Mutating a minibinder against RidA

The target is the enamine deaminase RidA from Erwiniaceae.

Target sequence: MNDDIQTINRHDVANVGHYSHCCAAQGLIFVSGQLPATDAGDMLSGESFARQTRQVFHNLDRCLQQAGVSAERLVMVRVYLSDIHHWDEFNRLYAAWLPHNKPARAVIAVSRLHHGVAIEIEAIAAAGSR

Starting binder sequence: MRKEEYEARIANFTPIQKYVVRMFAHHFDWYIKQNPGMPPEEIERRLREQIDLFLQQQKGKMPEKELEELRVVLYEILRRMVSQ

All structures and binding changes here come from a model's assessment of each interface, not from measurement.

Would R22V with L53K give a better predicted binder than the starting design, our first parent sequence?

Prediction: No, a far worse one. In the parent, R22 on the binder's second helix hydrogen-bonds to the backbone of target A40 and rests against G41, while L53 on the third helix has no stable contact. The mutant cannot be placed confidently on the target. Losing the arginine is a plausible cause, though L53K may contribute.

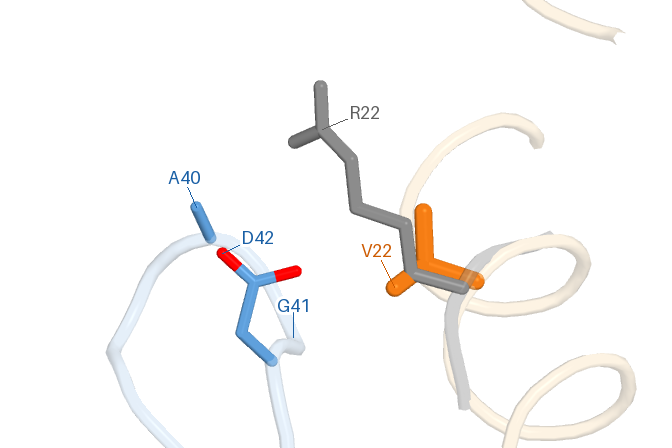
R22V beside target A40, G41 and D42, with the old side chain gray, the new one orange and target residues blue. In every panel, a dashed line is a polar contact in that particular model; only those that persist from model to model count as bonds in the text.

Were the binder to carry R22Q and H27F, how would it fare against the parent sequence?

Prediction: Likely far worse, with no reliable binding arrangement. Glutamine can donate hydrogen bonds but lacks arginine's reach and charge. Phenylalanine also replaces the polar ring of H27, which lies against target H115, so either mutation could matter.

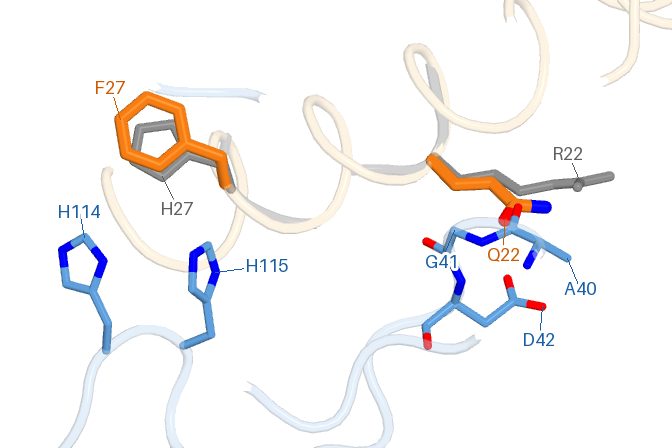
R22Q and H27F overlaid on the parent's pose, near target A40, G41, D42, H114 and H115.

Would R22A help or hurt the modelled interaction?

Prediction: Hurt, severely. Changing this residue alone leaves the complex without a dependable pose. Alanine offers no side-chain hydrogen bond to target A40 and little surface for G41, suggesting that R22 anchors the helix to this loop.

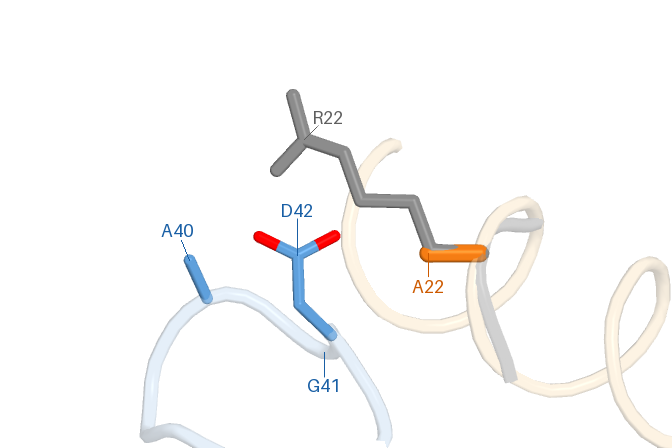
R22A overlaid on the parent's pose, near target A40, G41 and D42.

Before R22Y goes on the order sheet, is it expected to hurt binding?

Prediction: Yes, binding suffers greatly, and the binder's placement is uncertain. Tyrosine is large and can donate a hydrogen bond, but it is rigid and uncharged. Size and a donor are apparently not enough to replace arginine beside target A40 and G41.

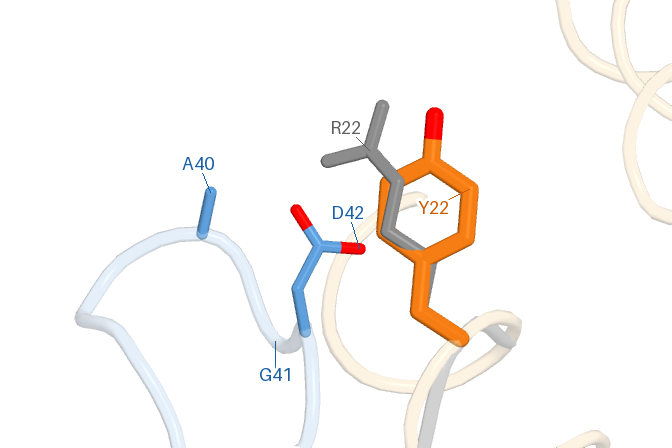
R22Y overlaid on the parent's pose, near target A40, G41 and D42.

Does R22M with H27L give better predicted affinity than the parent sequence has?

Prediction: No, much poorer affinity, and no convincing pose. Methionine is long and flexible like arginine but lacks the charged tip that bonds to target A40. Leucine removes the ring beside target H115, although the single mutants suggest that losing R22 would be enough.

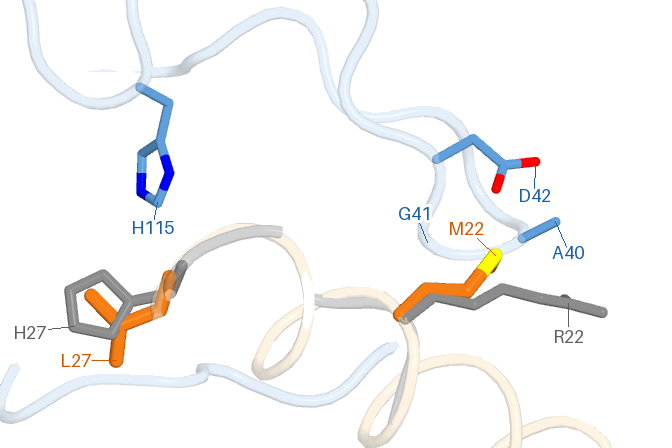
R22M and H27L overlaid on the parent's pose, near target A40, G41, D42 and H115.

Would ordering K3P with F24W give a better predicted binder?

Prediction: No, a worse one. Proline in the first helix gives up K3's salt bridge to target D42. On the second helix, F24 sits against target V16, which the bulkier tryptophan only grazes. Binder I16 also loses contact with target D12. The cost cannot be divided between the two mutations.

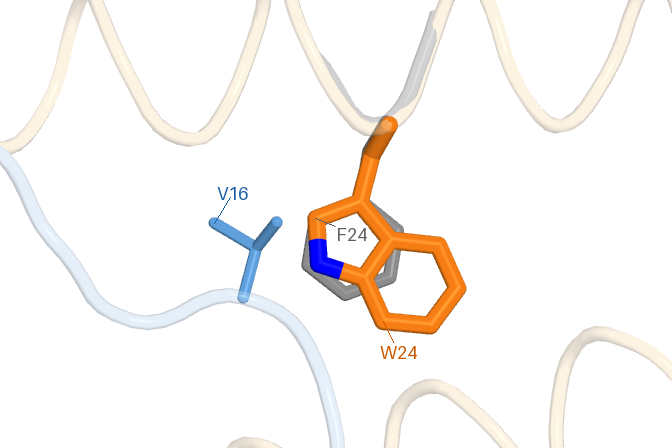
F24W beside target V16.

Were the binder to carry F24L, how would it fare?

Prediction: Likely on par with the parent sequence, which is kept. Leucine meets target V16 just as phenylalanine does. This position seems to need a nonpolar side chain that fits, not necessarily an aromatic one.

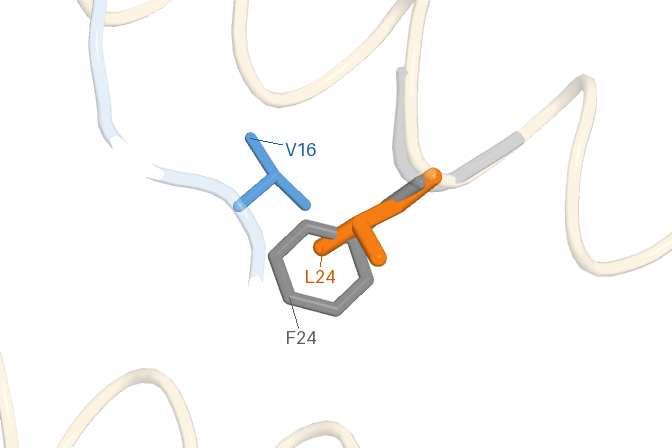
F24L beside target V16.

Would Y19H with M23Y help or hurt the modelled interaction?

Prediction: Hurt. Y19, on the second helix, bridges two target loops, touching V13, A14 and V16 on one and D39, A40 and G41 on the other. The smaller histidine hydrogen-bonds to the D39 and G41 backbone but loses V16. One turn along, M23 nestles among target V16, A37, G41 and M43; tyrosine keeps V16 and M43 but trades the others for H115. Binder I16 loses target D12 too. The new bonds apparently do not repay the altered packing.

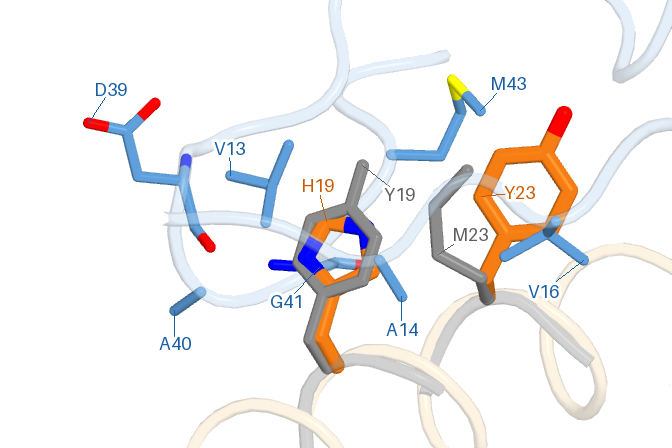
Y19H and M23Y among target V13, A14, V16, D39, A40, G41 and M43.

Are I16Q and Y19R together expected to hurt binding?

Prediction: Yes, badly. Binder I16 covers target D12 and V13, whereas glutamine merely brushes H11. Arginine at 19 bonds to the backbone of target A14, T38 and D39 but no longer reaches V16. Both mutations put polar groups beside largely nonpolar surface, which may explain the loss.

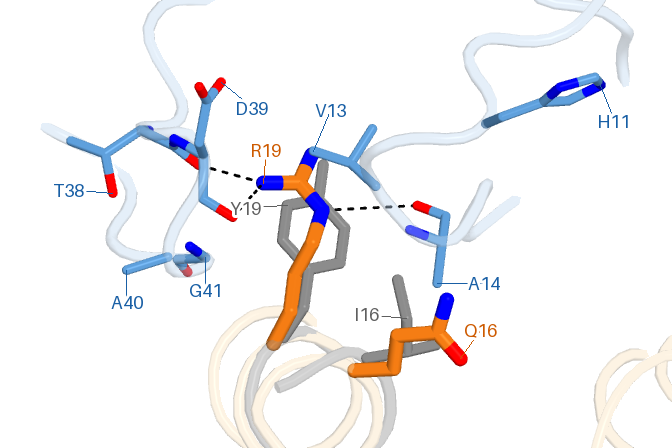
I16Q and Y19R near target H11, V13, A14, T38, D39, A40 and G41.

Does M23E with W30M improve predicted affinity?

Prediction: No, affinity is far poorer, and the model finds no trustworthy arrangement. Glutamate would put a charge among target V16, A37 and M43, where shedding water is costly. Methionine removes the broad ring that W30, farther along the second helix, lays against target H114 and H115. Either could be responsible.

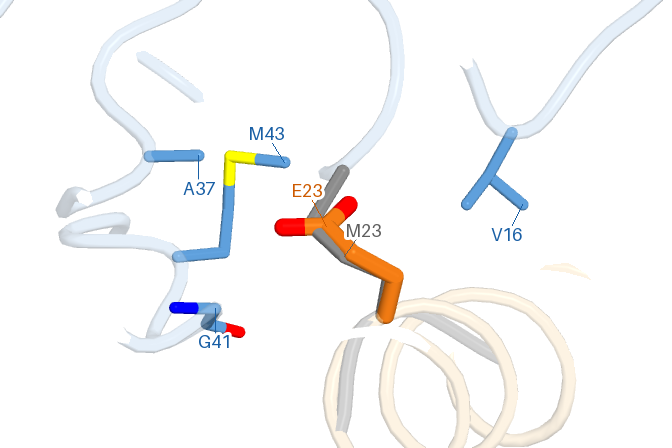
M23E overlaid on the parent's pose, near target V16, A37, G41 and M43.

Would ordering R22K with F54L give a better predicted binder?

Prediction: No, a worse one, though it still docks. Lysine loses the bond to target A40, keeps G41 and forms a salt bridge with D42. On the third helix, leucine preserves F54's contact with target V16. Of the replacements for R22, only lysine retains a pose, suggesting that positive charge matters here, although F54L complicates the comparison.

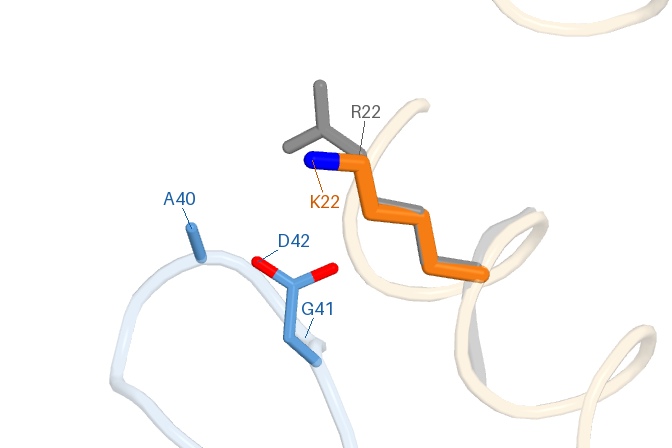
R22K beside target A40, G41 and D42.

Were the binder to carry Y19H and L53Q, how would it fare?

Prediction: Likely far worse than the parent sequence. Histidine again bonds to the backbone of target D39 and G41, but now loses packing against both V16 and A40, and binder I16 loses target D12. Neither residue at 53 has a lasting target contact, so the contacts leave the role of L53Q unexplained.

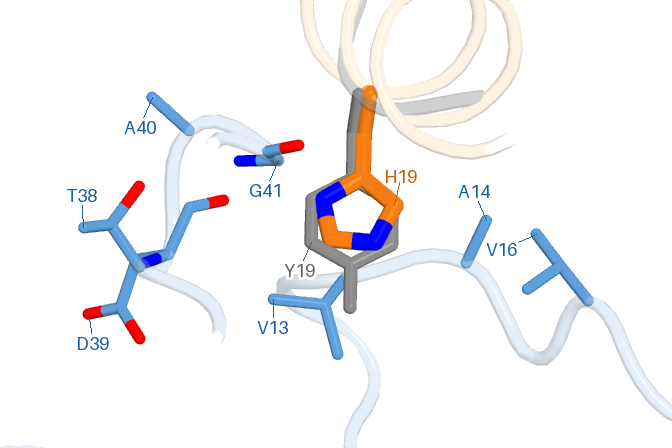
Y19H among target V13, A14, V16, T38, D39, A40 and G41.

Would F54V with Q57D help or hurt the modelled interaction?

Prediction: Help, and this mutant becomes the parent sequence. Valine keeps target V16 and adds G17, while aspartate preserves Q57's hydrogen bond to target H18. Binder L53 now leans on H18, and binder Q58 bonds to the backbone of target N15. The shorter side chains may let the third helix settle closer to this loop, but neither mutation can be credited alone.

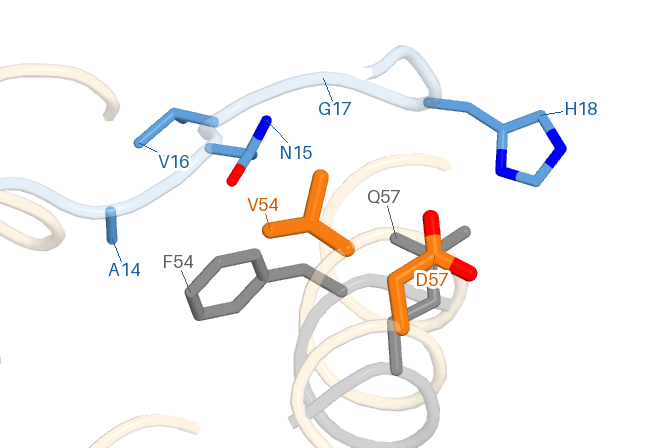
F54V and Q57D beside target A14, N15, V16, G17 and H18.

Is Y19W expected to hurt the binding of this new parent?

Prediction: Yes, binding suffers. Tryptophan gains target N15 and a bond to the T38 backbone but loses packing against V16 and D39. Elsewhere, binder H26 loses a bond to the backbone of target H115, and binder L53 and V54 lose target H18 and G17, respectively. The larger ring seems to shift the binder's seating.

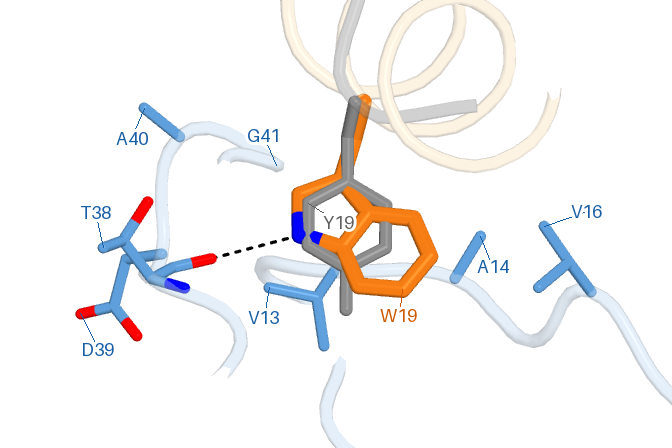
Y19W among target V13, A14, V16, T38, D39, A40 and G41.

Does V20I with E66S improve predicted affinity?

Prediction: No, affinity is about equal, so the parent sequence stays. V20, on the second helix, only skims target A14 and V16, and isoleucine makes firmer contact with A14. Position 66, on the fourth helix, has no consistent target contact either way. Binder I16 loses target D12 with no evident net cost, so that contact may be minor.

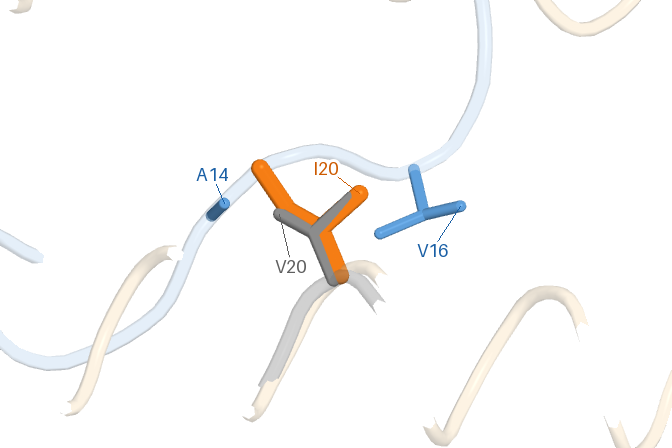
V20I beside target A14 and V16.

Would ordering H26S give a better predicted binder?

Prediction: Yes, a better one, which becomes the parent sequence. H26, on the second helix, lies against target M43 and H115 and hydrogen-bonds to S45 and the H115 backbone. Serine makes only a hydrogen bond to H115, and binder H27 stops resting on that residue. The lost contacts do not explain the gain; a small polar side chain may simply relieve crowding.

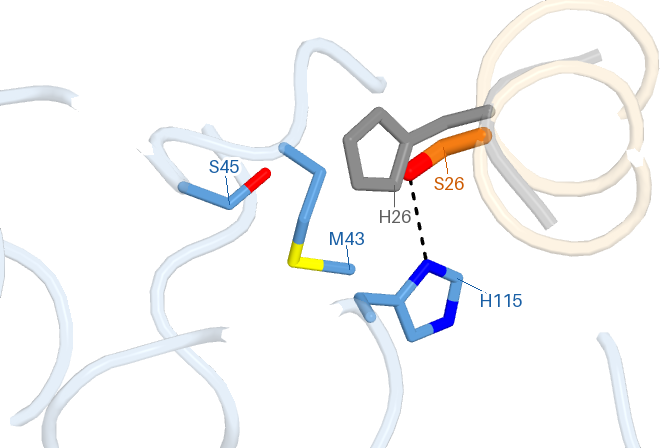
H26S beside target M43, S45 and H115.

Were the binder to carry V54H and D57T, how would it fare?

Prediction: Likely worse than the parent sequence, which is retained. Histidine touches target V16 but not G17, and threonine loses the hydrogen bond to target H18. Binder L53 and Q58 also let go of target H18 and N15. A larger residue at 54, a poorer bonding partner at 57, or both may loosen the third helix.

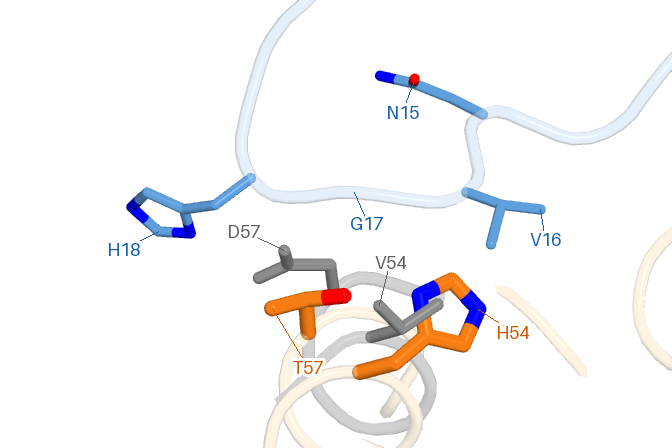
V54H and D57T beside target N15, V16, G17 and H18.

The best design carries H26S, F54V and Q57D. It has a confidently modelled interface and is predicted to bind far better than the starting design.

Final binder sequence: MRKEEYEARIANFTPIQKYVVRMFASHFDWYIKQNPGMPPEEIERRLREQIDLVLQDQKGKMPEKELEELRVVLYEILRRMVSQ

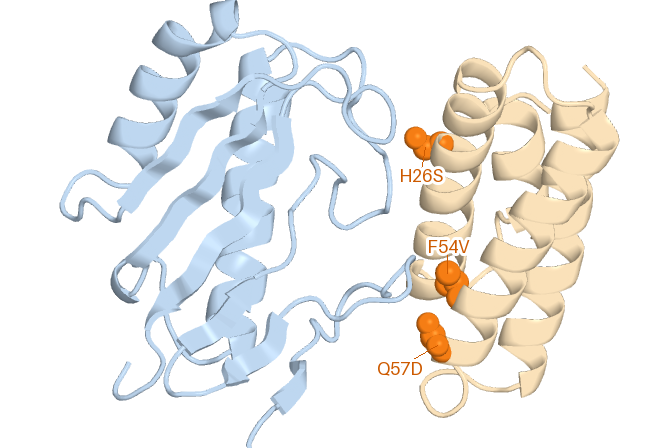
The final complex, with the target pale blue, the binder pale orange and side chains that differ from the start as orange spheres.

Against these target loops, the predictions favor an interface built on the binder's second helix. Arginine at 22 bonds to the backbone of target A40, and tyrosine at 19 bridges the V13 and A40 loops. Nonpolar residues surround them: isoleucine at 16, methionine at 23, and phenylalanine or leucine at 24. Beside target H114 and H115, small polar serine is preferred to histidine at 26, while H27, now bonded to H114, and W30 supply ring contacts. Support for I16, M23, H27 and W30 is less direct, since each was changed only alongside another residue.

On the third helix, the predictions favor compact valine at 54 paired with aspartate at 57, facing target V16, G17 and H18. They argue against replacing R22, especially with an uncharged residue, against exchanging Y19's packing for extra backbone hydrogen bonds, and, more tentatively, against putting charge at 23.